A binder for this site had to complement exposed aromatic rings set among acidic and basic side chains, covering greasy surface without stranding charges away from water. The target was 2-amino-4-hydroxy-6-hydroxymethyldihydropteridine pyrophosphokinase from Bacteroidota, a folate biosynthesis enzyme.

Target sequence: MQVPKLQTLFLSLGSNLGNREENLNQAIQLIRQNISTNLSISNIYETEPWGNLNQAGFLNLILKIENSSFVPHDILEKIQKIENELGRVRVEKWGERCIDIDIIYYDDLIINDARLVIPHPFVQERKFVLVPLADVAPDWVHPILQKTTLQMLQDCPDNGWIKVYERL

Starting binder, 63 residues in three helices: MTIREQIRRIRREARRLAREYKRGRISEEEAIDAFKDVLAEAPFSLRWKFFFLSEFKKLLRAA

Here is the predicted structure of the unmutated complex.
């Protein structure tokens, strides 16, 4: 006998190219359509440009999606389709897209294969994840590090600036 | 190759390129450009490729 397991999914969205706000809004709309309407959305934060090559900083947010029943690789596939639908612009040699969508957590699952790593291996390293994550899950415990979001933020080595862009 | 093995590969390449730079075999610009090629093949989003690149630049400029 099997009961459906409902899990909490955390996605990090970022955009630094084109109309950054519109890219985020369109990504959220596509996530509602293809993954779940049960969303909590962090504030939007701007971080300084990385890599010395971009004139605009990233806009970043976290989505907390409750009661997800998709398997993790289905989530990855859906994310990739959304990124492709929103298009790509060339950034450096990388040909990157208008929107970045990263899986941060899927409940307390630990996955590491050729396509997918959960939790994201660098959650503790960057304010662009930790600051918006604290809006929606300040006390969530990292399943490997055994630290809360607030504890990781306190210990974060990221010295870059971050500021609220839009309160949601 | 797992994503964590890819991270180890990227860091190994960063160290190799930094050694070539510090030995005077390539310029800083050549090292950065070569590392961007390493990242182009990696299965990471743009924000994380910039993270790796920032850490590499610190490695090149360390005493």
């Amino acid at each position: 006998m099997q009961v459906p397991k409902l899990q909490t999914l955390f996605l990090s969205l970022g955009s630094n190219l084109g109309n950054r706000e519109e890219n985020l809004n369109q990504a959220i709309q596509l996530i509602r359509q293809n993954i779940s309407t049960n969303l909590s959305i962090s504030n939007i934060y701007e971080t300084e440009p990385w890599g010395n090559l971009n004139q605009a900083g990233f806009l970043n947010l976290i989505l907390k999606i409750e009661n997800s029943s998709f398997v993790p690789h289905d989530i990855l596939e859906k994310i990739q389709k959304i990124e492709n639908e929103l298009g790509r612009v060339r950034v450096e040699k990388w040909g990157e897209r208008c929107i970045d969508i990263d899986i941060i957590y899927y409940d307390d699952l630990i996955i590491n294969d050729a396509r997918l790593v959960i939790p994201h291996p660098f959650v503790q390293e960057r304010k662009f994840v930790l600051v918006p994550l604290a809006d929606v899950a300040p006390d969530w415990v990292h399943p490997i590090l055994q630290k809360t979001t607030l504890q990781m933020l306190q210990d974060c080595p990221d010295n870059g600036w971050i500021k609220v862009y839009e309160r949601l | 190759m797992t994503i964590r093995e890819q991270i180890r590969r990227i860091r190994r390449e960063a160290r190799r390129l930094a050694r070539e730079y510090k030995r005077g075999r390539i310029s800083e610009e050549e090292a950065i450009d070569a590392f961007k090629d390493v990242l182009a093949e990696a299965p990471f989003s743009l924000r994380w490729k910039f993270f790796f690149l920032s850490e590499f630049k610190k490695l090149l400029r360390a005493a």

All structures were models, and every outcome was a prediction drawn from the modelled interface, not a measurement. Each design was made from, and compared with, the best so far, called the working design. Changes refer to binder residues, and their contact partners to target residues.

Design 1 was R4H/R47N/F50Y. In helix 1, R4 had touched target N112 and V117. In helix 3, R47 had formed salt bridges with D100 and D102, and F50 had rested on target W50, F58, V91 and W94. Computed binding went down. H4 lost a backbone hydrogen bond and Y50 lost V91, while N47 touched only F58 and F128, probably too short to replace arginine's polar network.

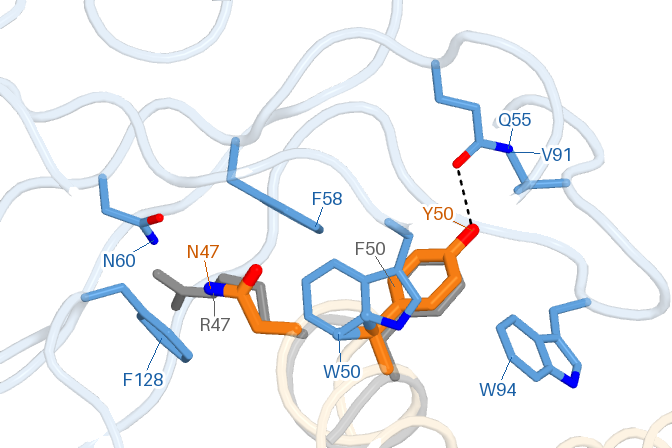
R47N/F50Y near target W50, F58 and F128, with old side chains gray, new ones orange and target residues blue. These views use one predicted model apiece and draw its polar contacts as dashes; only those that persist from model to model count as bonds in the text.

Design 2, R47F/W48T, replaced that arginine and a neighbouring tryptophan that had hydrogen-bonded to D102 and H120 within a pocket lined by H120, F122, R126, F128 and V129. The modelled interaction got much weaker. F47 packed only against F128, and T48 reached just H120 and F122, suggesting an underfilled pocket as well as lost salt bridges.

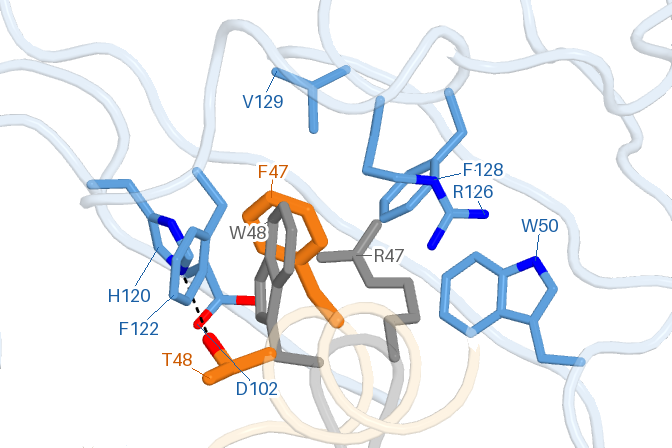
R47F/W48T near target H120, F122 and F128.

Design 3, F51H/F52L, altered two helix 3 rings that had lain on target F122, with F51 also touching R126. It was expected to be a stronger binder and became the working design. Both replacements kept those contacts, H51 added a hydrogen bond to E125, and binder R11 gained a salt bridge there. A polar ring plausibly suited this charged rim, although the two changes were not separated.

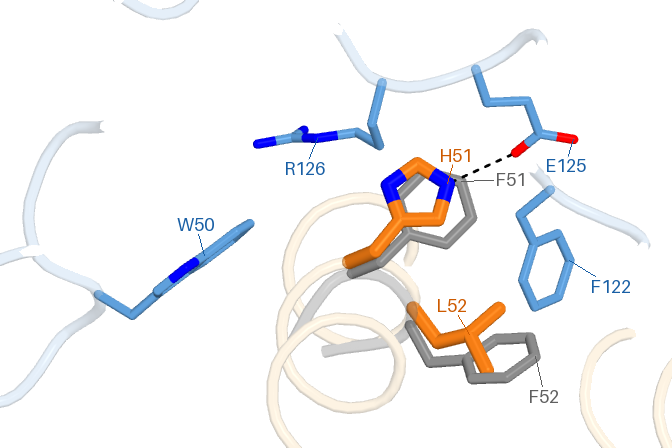
F51H/F52L near target F122, E125 and R126.

In design 4, A40E/R47L, the outgoing residues were a helix 2 alanine that grazed target K93 and W94 and the arginine paired with D100 and D102. Computed binding fell. The binder shifted, E40 hydrogen-bonded to target W50, and L47 moved against the pocket residues around F128. These contacts apparently did not repay the lost salt bridges.

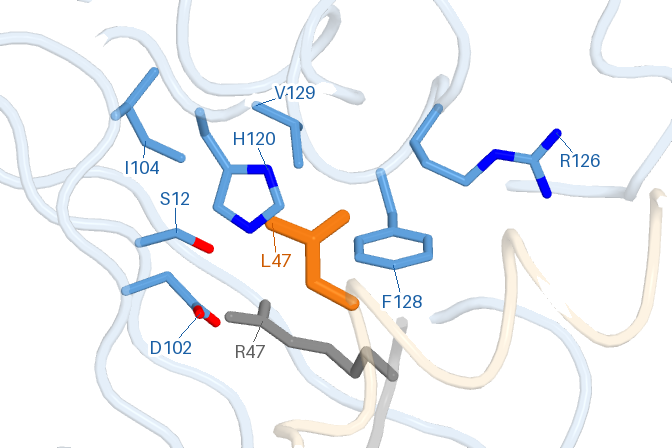
R47L near target D102, H120 and F128.

Design 5 combined I7F/K36N. I7 in helix 1 had touched target P121 and F122, while K36 in helix 2 had paired with E92 and lain along W94. The modelled interaction weakened. F7 kept the same partners, but N36 made hardly any contact, so losing lysine's reach and charge was the likelier cause.

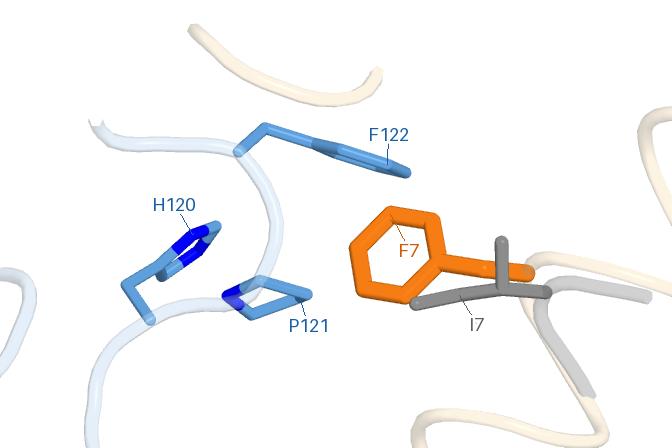
I7F near target P121 and F122.

Design 6 was I7V/K49W/L52H. I7 and L52 had both touched target F122, and K49 in helix 3 had contacted W94 and formed a salt bridge with E96. A much weaker binder was predicted. V7 lost P121, W49 lost the salt bridge, and helix 2 loosened from K93 and W94. H52 still met F122, perhaps too polar a partner for that ring.

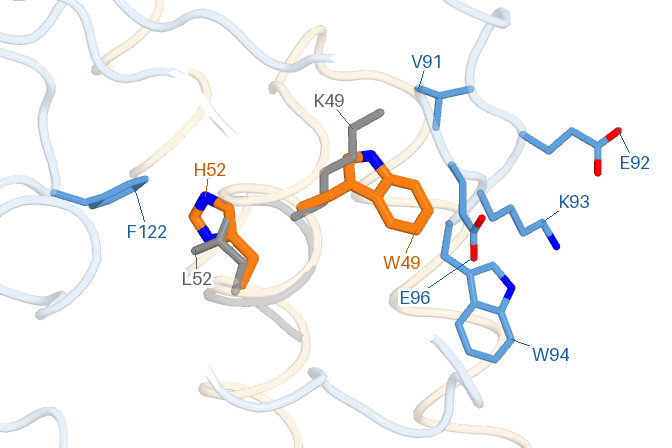
K49W/L52H near target W94, E96 and F122.

Design 7, W48E/L53Y, changed the pocket tryptophan and a helix 3 leucine that only brushed target W94. Computed binding dropped sharply. Y53 found no lasting partner, and E48 kept H120 and F122 but lay close to D102. Vacated space and repulsion between carboxylates probably both contributed.

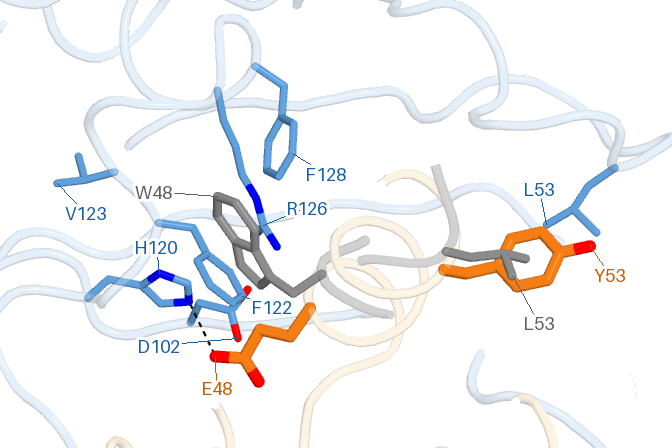
W48E/L53Y near target D102, H120 and F122.

Design 8 carried I3V/K49R. I3 had run along the target loop from N112 to V117, and K49 had met W94 and E96. The modelled interaction stayed about the same, and the working design was kept. V3 lost A114 but retained its backbone hydrogen bonds, which may have mattered more than side-chain size. R49 kept W94 without the salt bridge, suggesting that this pairing was dispensable.

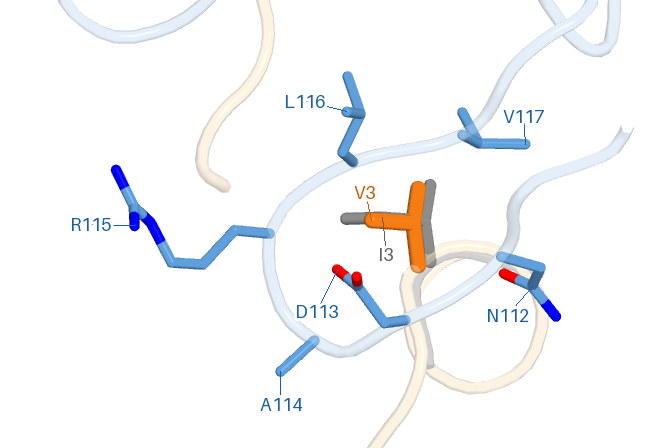
I3V near target N112, D113 and V117.

In design 9, I7Y/R11L, helix 1 exchanged the isoleucine on target P121 and F122 and the arginine paired with E125. Computed binding was essentially unchanged, so neither change was retained. Y7 touched only F122, and L11 had no stable contact. The salt bridge seemed to add little, perhaps because binder E55 had also been near E125, a repulsion that disappeared here.

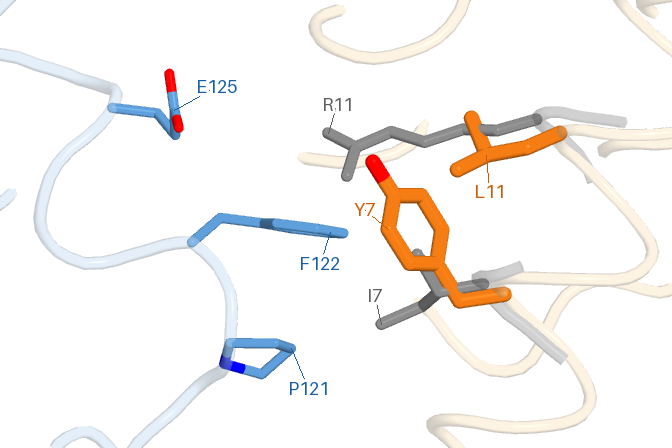
I7Y/R11L near target P121, F122 and E125.

Design 10, K36Y/R47E, replaced the basic partners of target E92 and of D100 and D102. It was expected to be a weaker binder. Y36 packed against target L53, E92 and W94, while E47 touched target W50, F58 and F128 and hydrogen-bonded to N60. Neither could pair with an acid, which likely outweighed the new packing.

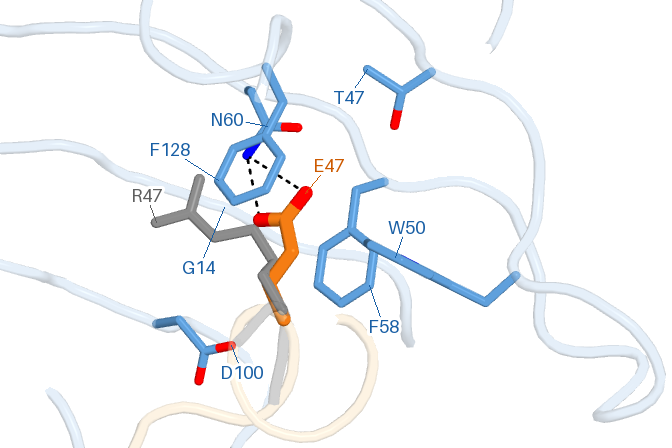
R47E near target F58, N60 and D100.

Design 11 was M1I/L39I/F50L. The terminal M1 had skimmed target A114, L39 in helix 2 had touched W94, and F50 had sat in the aromatic cluster around target W50. Computed binding held level, and the working design stood. I1 and I39 kept their partners, and L50 lost only V91, suggesting that leucine could cover these rings adequately.

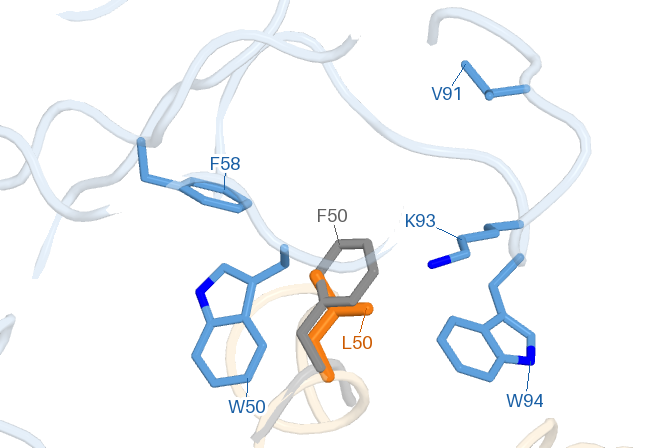
F50L near target W50, F58 and W94.

Design 12, R4Q/L52I, varied residues that had touched target N112 and V117, and F122, respectively. The modelled interaction was comparable, and the changes were not kept. Q4 lost V117 but preserved the backbone hydrogen bond, while I52 stayed on F122. Neither position appeared to require its exact side chain.

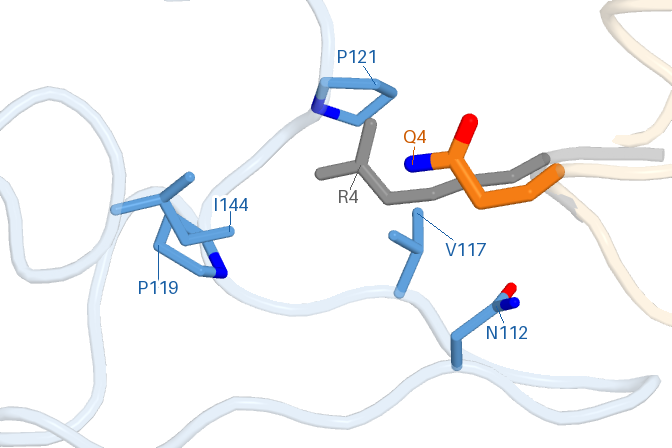
R4Q near target N112 and V117.

Design 13 combined I3V/R47F/W48M, altering the residue on the target's N112 loop, the arginine on D100 and D102, and the pocket tryptophan. Computed binding went up, and this became the working design. V3 kept its backbone bonds. F47 took over the pocket, contacting D102, H120, F122, R126, F128 and V129, while M48 lay on H120, P121 and F122. Binder H51 now packed against E125 without its hydrogen bond. Because F47 had not filled the pocket beside T48, the gain probably depended on the combination of ring and neighbour.

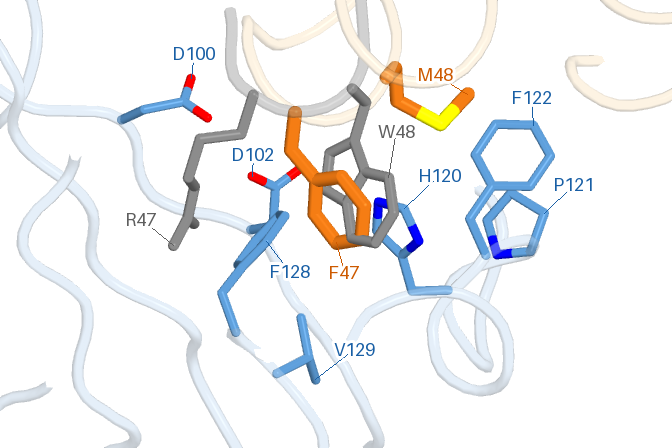
R47F/W48M near target H120, P121, F122 and F128.

Design 14, R11A/F47G, removed an arginine that now only grazed target F122 and the phenylalanine in the pocket. The modelled interaction became far weaker, and the binder could not be placed reliably. There were no dependable contacts to interpret, but glycine would be expected to empty the pocket and destabilize the helix.

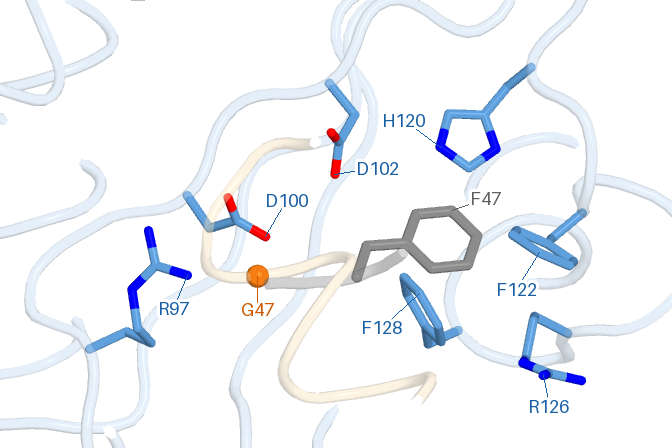
F47G near target H120, F122 and F128.

Design 15 was R4Y/F47K/K57L. R4 had touched target N112 and V117, F47 had filled the pocket, and K57 in helix 3 had lacked a regular partner. Computed binding fell steeply. Y4 added P121, L57 reached target G51, and K47 formed salt bridges with D100 and D102. Unlike the earlier arginine, it had no W48 beside it, so the pocket was probably left underfilled.

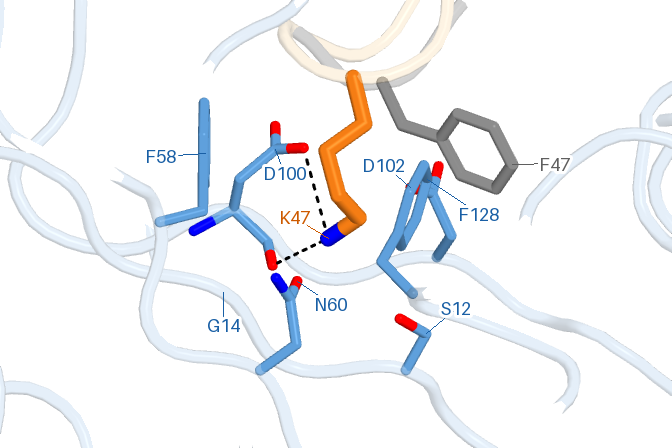
F47K near target D100, D102 and F128.

In design 16, I7E/S45R, charges replaced the isoleucine on target P121 and F122 and a loop serine hydrogen-bonded to D102. This was expected to be a much weaker binder. Its position on the target was uncertain, so contacts could not explain the result. Charge against a nonpolar patch and crowding before helix 3 were both possible causes.

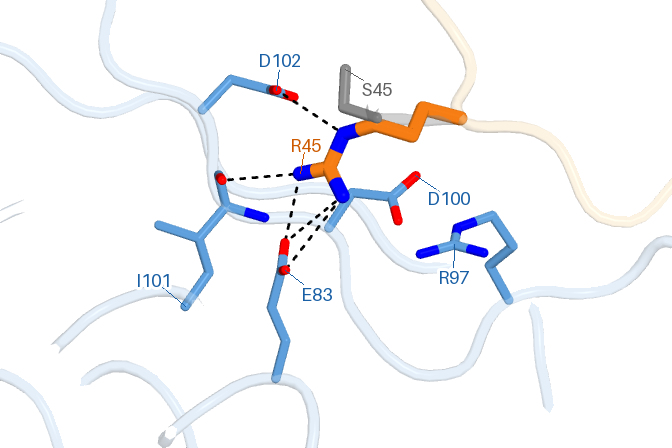
S45R near target E83, D100 and D102.

Design 17 carried L39F/M48I/F50V. L39 had touched target W94, M48 had spanned H120 to F122, and F50 had met target W50, F58 and W94. The modelled interaction got weaker. F39 stayed on W94, but I48 retained only F122 and V50 only target W50. These shorter, β-branched side chains apparently lacked the necessary reach.

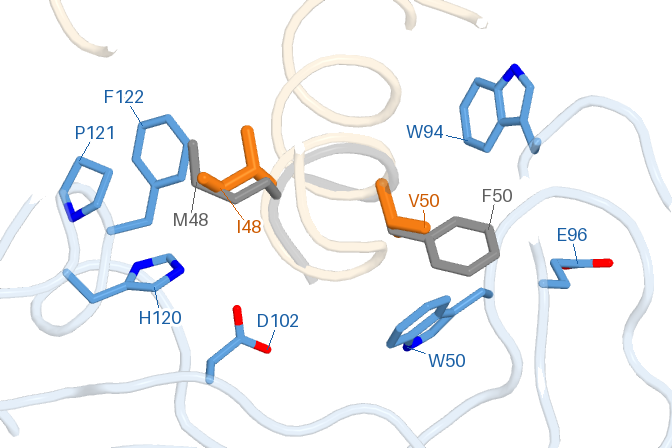
M48I/F50V near target W50, W94 and F122.

Design 18 was Q6D/S45R/L46T. Q6 in helix 1 had hydrogen-bonded to the target A114 backbone and S45 to D102, while L46 in helix 3 had packed against W94, E96 and D100. Computed binding went down markedly. D6 lost contact, R45 formed salt bridges with E83 and D102, and T46 touched only D100. The new ion pairs apparently could not offset lost packing and the broken backbone bond between binder F47 and D100.

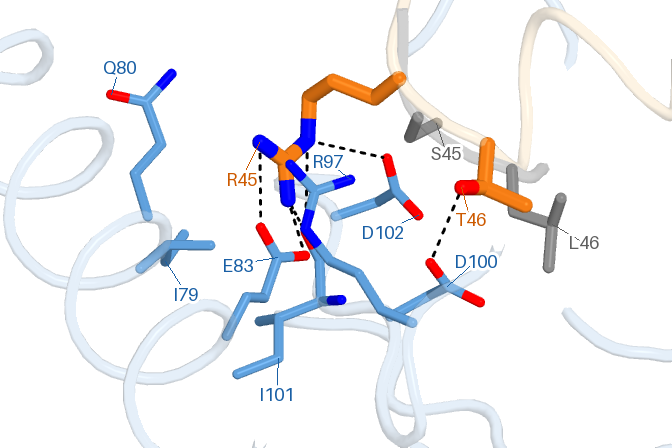
S45R/L46T near target E83, D100 and D102.

Design 19, R11H/F50W/L52E, changed the marginal arginine, the ring on target W50, F58 and W94, and the leucine on F122. A far weaker binder was predicted. H11 made no persistent contact, the binder's new tryptophan touched only target W50, and E52 lay against F122. A poorly fitting indole and a carboxylate on a nonpolar face may each have contributed.

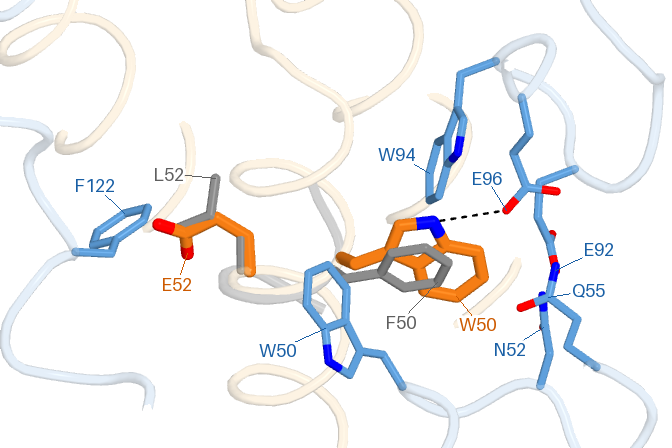
F50W/L52E near target W50, W94 and F122.

Design 13 was the best overall, carrying I3V/R47F/W48M/F51H/F52L relative to the start. It had a confidently modelled interface and was expected to be a much stronger binder than the starting design.

Final sequence: MTVREQIRRIRREARRLAREYKRGRISEEEAIDAFKDVLAEAPFSLFMKFHLLSEFKKLLRAA

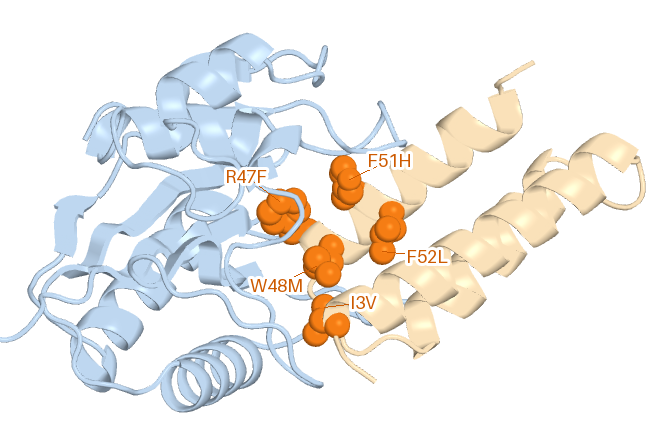
The final complex, with the target pale blue, the binder pale orange and side chains differing from the start as orange spheres.

The predictions favored an interface centred on binder helix 3, with a large hydrophobic group in the target pocket formed by H120, F122, R126, F128 and V129. F47 beside a flexible M48 served best, and R47 with W48 was an alternative. Around this core, they favored phenylalanine or leucine at binder position 50 against the target's aromatic cluster, histidine at 51 near E125, and leucine or isoleucine at 52 on F122. Binder S45 and L46 near the target's aspartates, K36 at E92 and W94, an uncharged group at position 7, and backbone bonds from positions 3 and 4 to the N112 loop completed the site.

Although the changes were always tested in combination, the predictions disfavored small or acidic residues at binder positions 47 and 48, arginine at 45, valine or tryptophan at 50, and polar groups at 52. Added salt bridges did not appear to compensate for lost hydrophobic packing.